The target was a thioesterase domain-containing protein. Its site was mainly a face of β-strands with adjoining loops, approached by a 63-residue minibinder. All structures and effects here were determined by computation and not by experiment.

Target: MSQPEHLRSDYRHFQPITTRWHDNDIYGHVNNVVYYGYFDSAVNAYLIERGGLDIHEGGVVGFVVSSSCDYFASIAFPDRIEVGLRVGKLGNSSVQYELAIFKQGEDEACAAGRFVHVFVDRESNRPVPIPEALRAALAELVVAG

Starting binder: SMSFDEELARLFDLFMDAVEAGDKEAALEFLRQMRELIEEDERKEHGHVSSTYFVYLFYKFFN

Initially, the binder's first helix lay against target V118, V120 and P127, with acidic side chains reaching target R126. Its second helix paired with target K89 and R114, a loop and short strand ran near target S67 to D70, and its third helix covered target F63. All changes below were made to the binder.

## Mutant 1

For S51D+T52S, predicted binding was essentially unchanged relative to the running best, so the starting design stayed. Both strand positions had only grazed the target. D51 now made a backbone hydrogen bond with target C69 and S52 rested on target S68, without a net benefit.

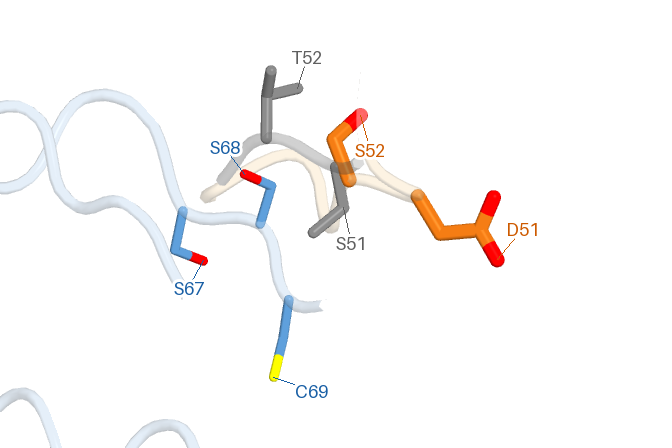
S51D+T52S by target S67, S68 and C69, with the old binder laid onto the new pose (old side chains gray, new orange, target blue). In every panel, a dashed line is a polar contact in that particular model; the description keeps to bonds found in a majority of the models.

## Mutant 2

M16Q+E42Y was predicted to weaken affinity for the target and was dropped. In the first helix, Q16 kept methionine's contact with target R126 but not N125. In the second, uncharged Y42 lay against target R114 without glutamate's salt bridge. Binder H48 also lost its hydrogen bond to target D70.

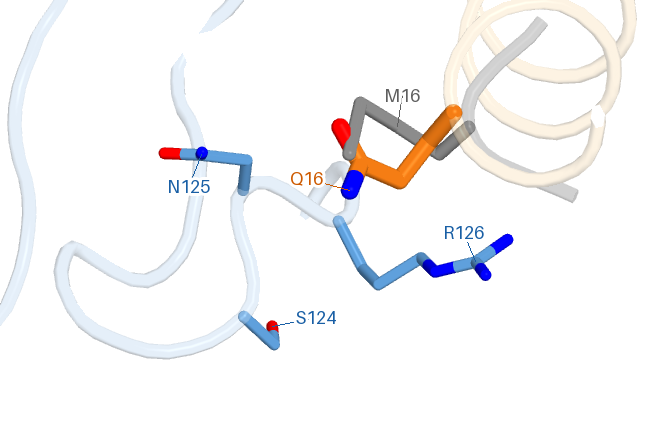
M16Q beside target S124, N125 and R126.

## Mutant 3

With E42T+S50Q, the binder's computed affinity stayed about where it was, and the pair was not kept. T42 gave up the salt bridge to target R114, while Q50, in the loop, lost serine's hydrogen bond to target D70. Those bonds apparently mattered little in this design.

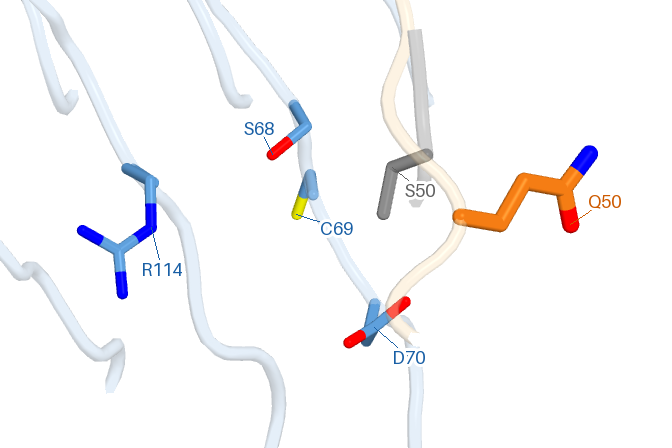
S50Q with target S68, C69, D70 and R114.

## Mutant 4

For F4D+F54L, predicted binding was greatly weakened relative to the running best, which stood. Binder F4 had rested on target Q96, and F54, in the strand, had only brushed target V65. The mutant could not be placed reliably, so its contacts offered no explanation.

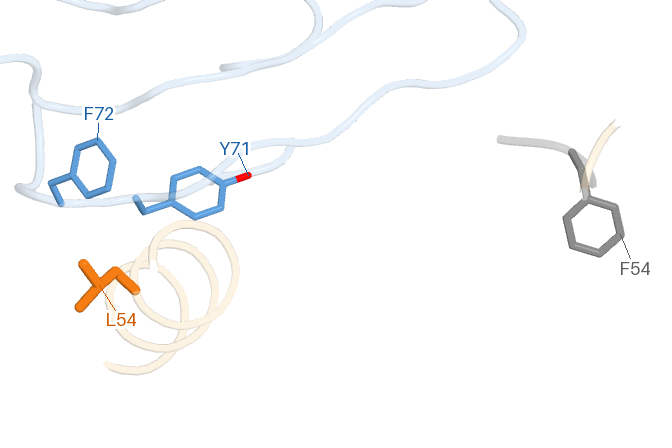
F54L with target Y71 and F72, the mutant laid onto the earlier design's pose.

## Mutant 5

D5I+F54L was predicted to weaken affinity and was discarded. Binder D5 had hydrogen-bonded to the backbone of target N92, S93 and S94 and to the S94 side chain. Isoleucine has no polar side-chain atoms, and I5 made only a backbone bond to S94. Binder F4, L8 and A9 lost their original partners, suggesting that the first helix had shifted. L54 remained peripheral.

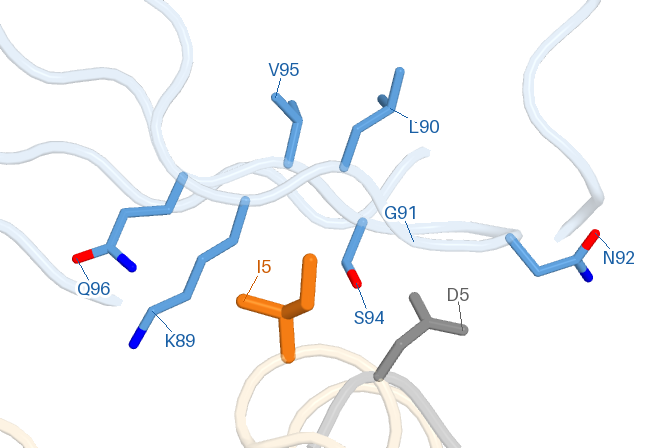
D5I among target K89, G91, N92, S94 and Q96.

## Mutant 6

With F4E+D41F, the modelled affinity fell, and neither change was kept. E4 traded contact with target Q96 for a salt bridge to K89. In the second helix, F41 lay against both target residues but lost aspartate's salt bridge and hydrogen bond to them. This polar patch may have preferred an acid at binder position 41.

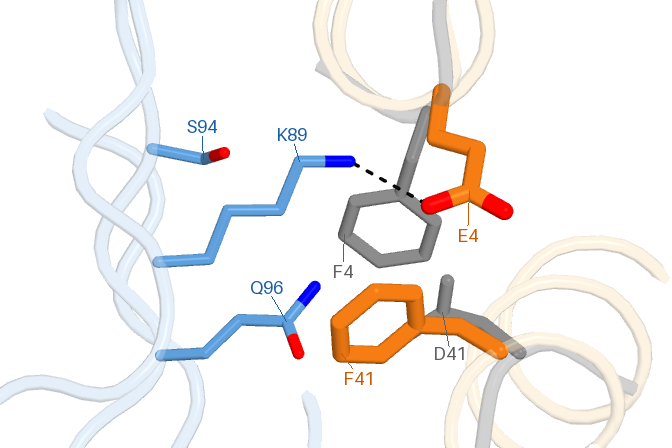
F4E+D41F around target K89, S94 and Q96.

## Mutant 7

For D13W+D17W, predicted binding was weakened relative to the running best, and the pair was dropped. Both aspartates had formed salt bridges with target R126. W13 lay over target N125 to P127, W17 found no lasting partner, and binder E20 lost its own bridge to R126. Aromatic bulk seemed a poor substitute for charge here.

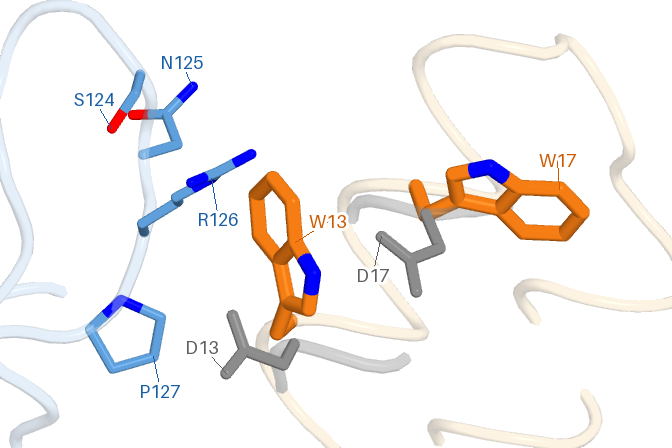
D13W+D17W along target S124, N125, R126 and P127.

## Mutant 8

S50M+S51D was predicted to improve affinity and became the running best. M50 gave up serine's hydrogen bond to target D70 but spread across target S68, C69, D70 and G113. D51 bonded backbone to backbone with target C69 and also engaged Y71, while binder T52 gained a hydrogen bond to target S68. Since S51D had brought no gain alongside T52S, the benefit probably depended on its neighbours.

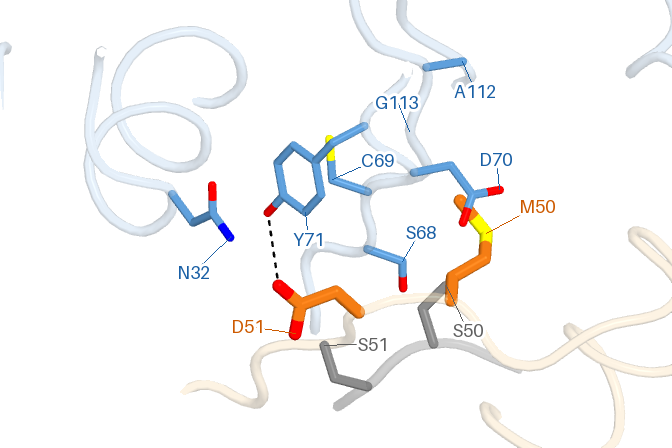
S50M+S51D against target S68, C69, D70, Y71 and G113.

## Mutant 9

With D17E+M50Q, the computed affinity fell, so mutant 8 stood. The longer E17 lost the salt bridge to target R126. Q50 added hydrogen bonds to target S68, D70 and the A112 backbone, but binder T52 lost its bond to S68. The new polar contacts, which must compete with water, apparently did not repay the losses.

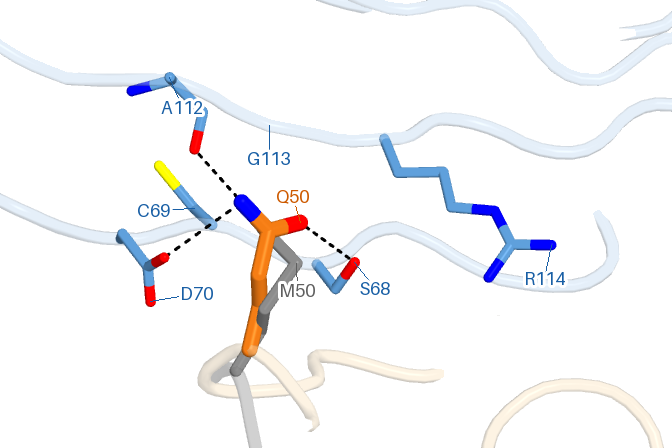
M50Q near target S68, C69, D70 and A112.

## Mutant 10

For D13E+H46Y, predicted binding was improved relative to the running best, and both changes were carried forward. E13 preserved aspartate's salt bridge and backbone bond to target R126 and also lay against that residue. At the end of the second helix, Y46 rested on target R114, which histidine had scarcely reached. Either closer fit could have helped, even though binder E45 lost its bridge to target K89.

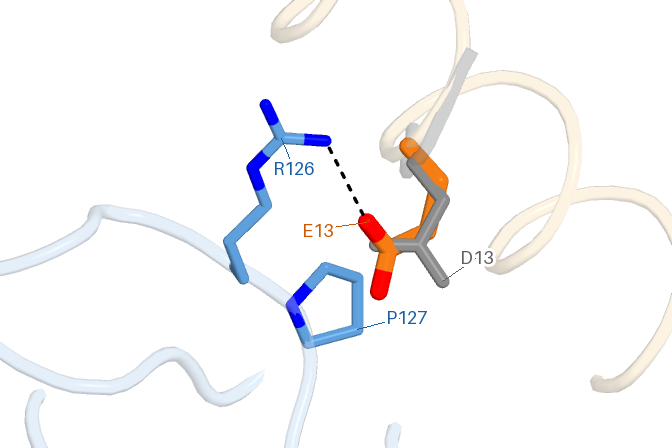
D13E beside target R126 and P127.

## Mutant 11

F12Y+E42D was predicted to weaken affinity sharply and was discarded. Binder F12 had sat among target F63, V118, V120 and P127, whereas Y12 kept only V120 and P127, perhaps because its hydroxyl suited this nonpolar patch poorly. D42 exchanged a hydrogen bond to target S68 for a salt bridge to R114, and binder I38 came away from the target.

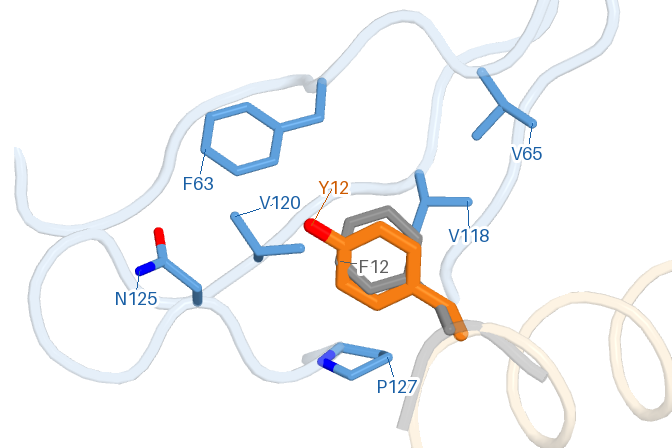
F12Y among target F63, V118, V120 and P127.

## Mutant 12

With E45N+D51S, the modelled affinity fell steeply, and mutant 10 stood. Binder position 45 was marginal before and after. Returning to S51 removed the bonds to target C69 and Y71, and binder T52 lost hold of target S68. This suggested that D51 helped seat the strand.

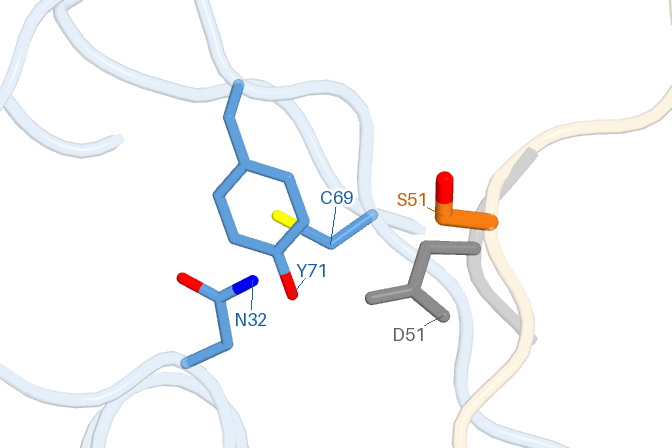
D51S with target N32, C69 and Y71.

## Mutant 13

For L8F+D17N, predicted binding was greatly weakened relative to the running best, and the pair was dropped. F8 kept leucine's contact with target V118 and reached V65, which binder I38 no longer touched. N17 reduced the salt bridge with target R126 to a hydrogen bond. Crowding, lost charge or both may have been responsible.

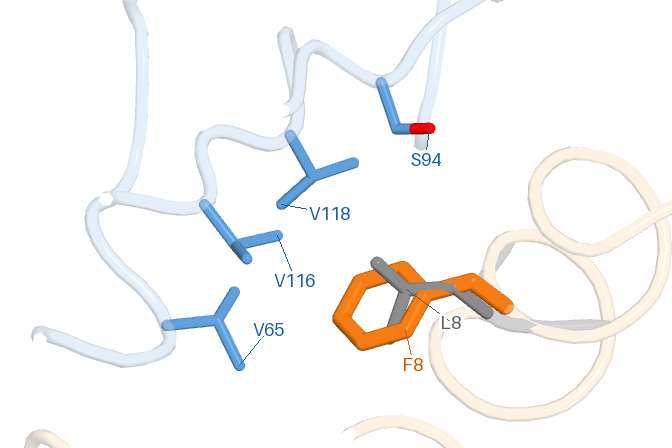
L8F against target V65, V116 and V118.

## Mutant 14

Y46E+M50N was predicted to weaken affinity severely and was not kept. E46 made no stable contact, despite a charge complementary to target R114, on which tyrosine had rested. The shorter, polar N50 only skimmed target S68, where methionine had covered S68 to D70. Both positions seemed to need side chains able to cover surface.

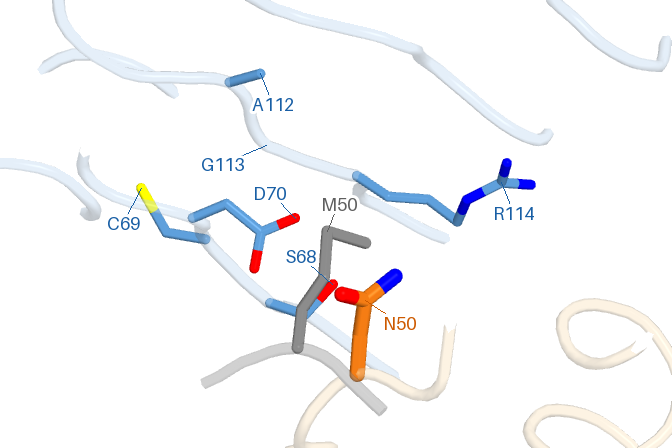
M50N near target S68, C69 and D70.

## Mutant 15

With D41N+E42D, the computed affinity fell sharply, leaving the running best in place. N41 kept the hydrogen bond to target Q96 but lost aspartate's salt bridges to K89 and R114. As in mutant 11, D42 bridged to R114 instead of bonding to target S68, and binder D51 lost its hydrogen bond to target Y71. The shorter acid may have disturbed the strand's seating.

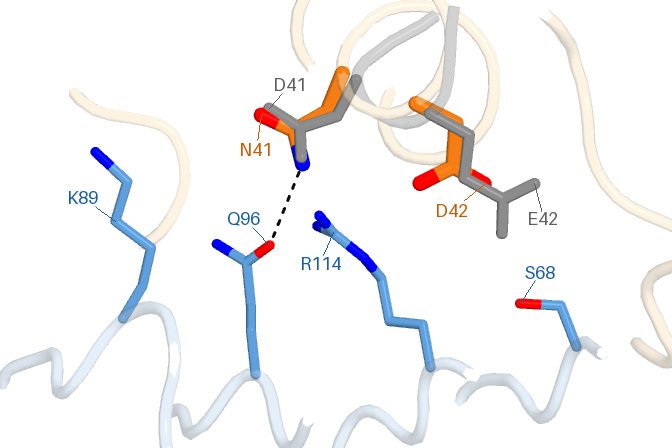
D41N+E42D with target S68, K89, Q96 and R114.

## Mutant 16

For E42K+V55L, predicted binding was greatly weakened relative to the running best, and the pair was discarded. Binder E42 had bonded to target S68, and V55, in the loop after the strand, had touched target Y36 and V64. No reliable pose emerged, so repulsion between K42 and target R114 remained only a possible cause.

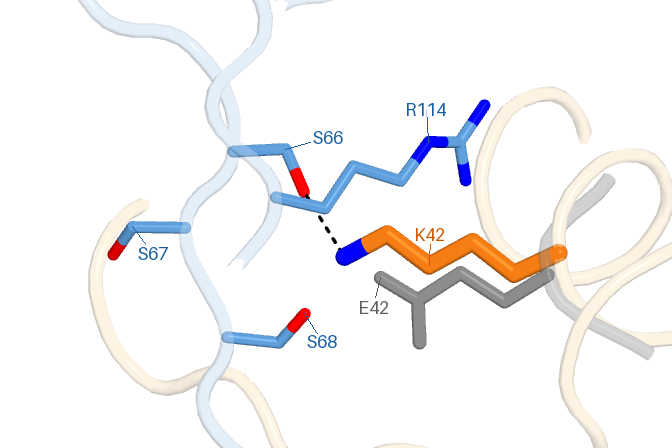
E42K near target S66, S67, S68 and R114.

## Mutant 17

V55S+L57D was predicted to improve affinity and became the running best. S55 left valine's nonpolar contacts for hydrogen bonds to the backbone of target V64 and V65, plausibly extending the strand pairing. In the third helix, D57 touched target F63 as leucine had, and binder F58 newly settled onto target F63 and V65. The two changes' contributions could not be separated.

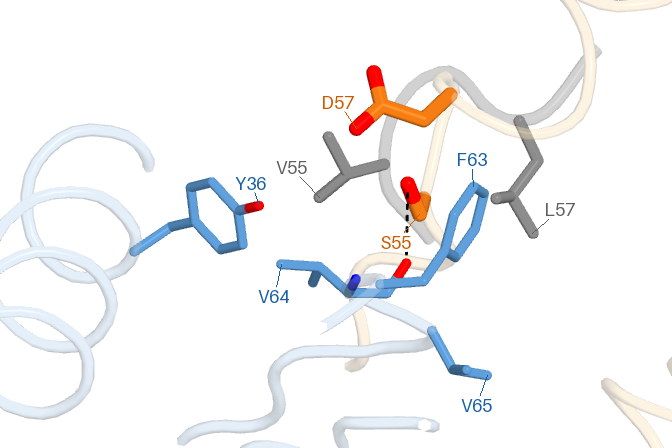
V55S+L57D against target Y36, F63, V64 and V65.

## The final design

Mutant 17 was the best overall, carrying D13E+H46Y+S50M+S51D+V55S+L57D. Its interface was modelled with confidence, and its predicted binding was far better than the starting design's.

Final binder: SMSFDEELARLFELFMDAVEAGDKEAALEFLRQMRELIEEDERKEYGHVMDTYFSYDFYKFFN

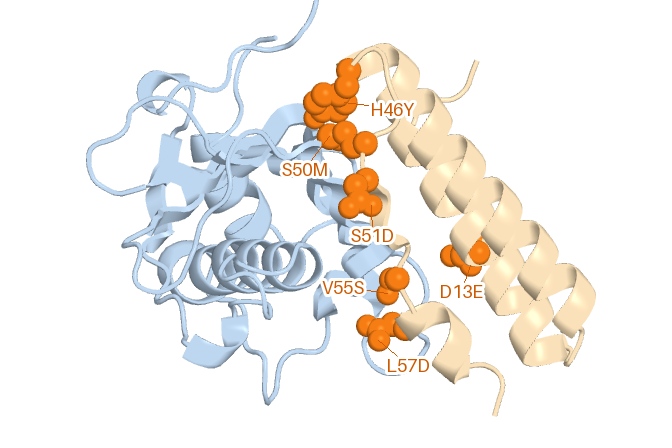
The final complex, with the target pale blue, the binder pale orange and side chains that differ from the start as orange spheres.

Because changes came in pairs, preferences at single positions were inferences. The predictions favored a binder strand paired with target V65, S67 and C69 through binder S55, Y53 and D51, with T52 bonding to target S68 and a long, nonpolar M50 alongside. They favored nonpolar cover of target F63, V65, V118, V120 and P127, supplied by binder L8, F12, I38, F58 and F61.

Around that core, the predictions favored acids in particular places: binder D5 at the target's N92 to S94 turn, E13, D17 and E20 at target R126, and D41 between target K89 and R114. An aromatic at binder position 46 suited target R114, and glutamate at 42 suited target S68, although threonine there was tolerated early on.

The pairs to avoid, by these predictions, were those that neutralized D5, D17 or D41, lengthened D17, put aspartate or lysine at 42, made M50 polar, returned D51 to serine, enlarged L8, added a hydroxyl to F12, or replaced F4 or F54.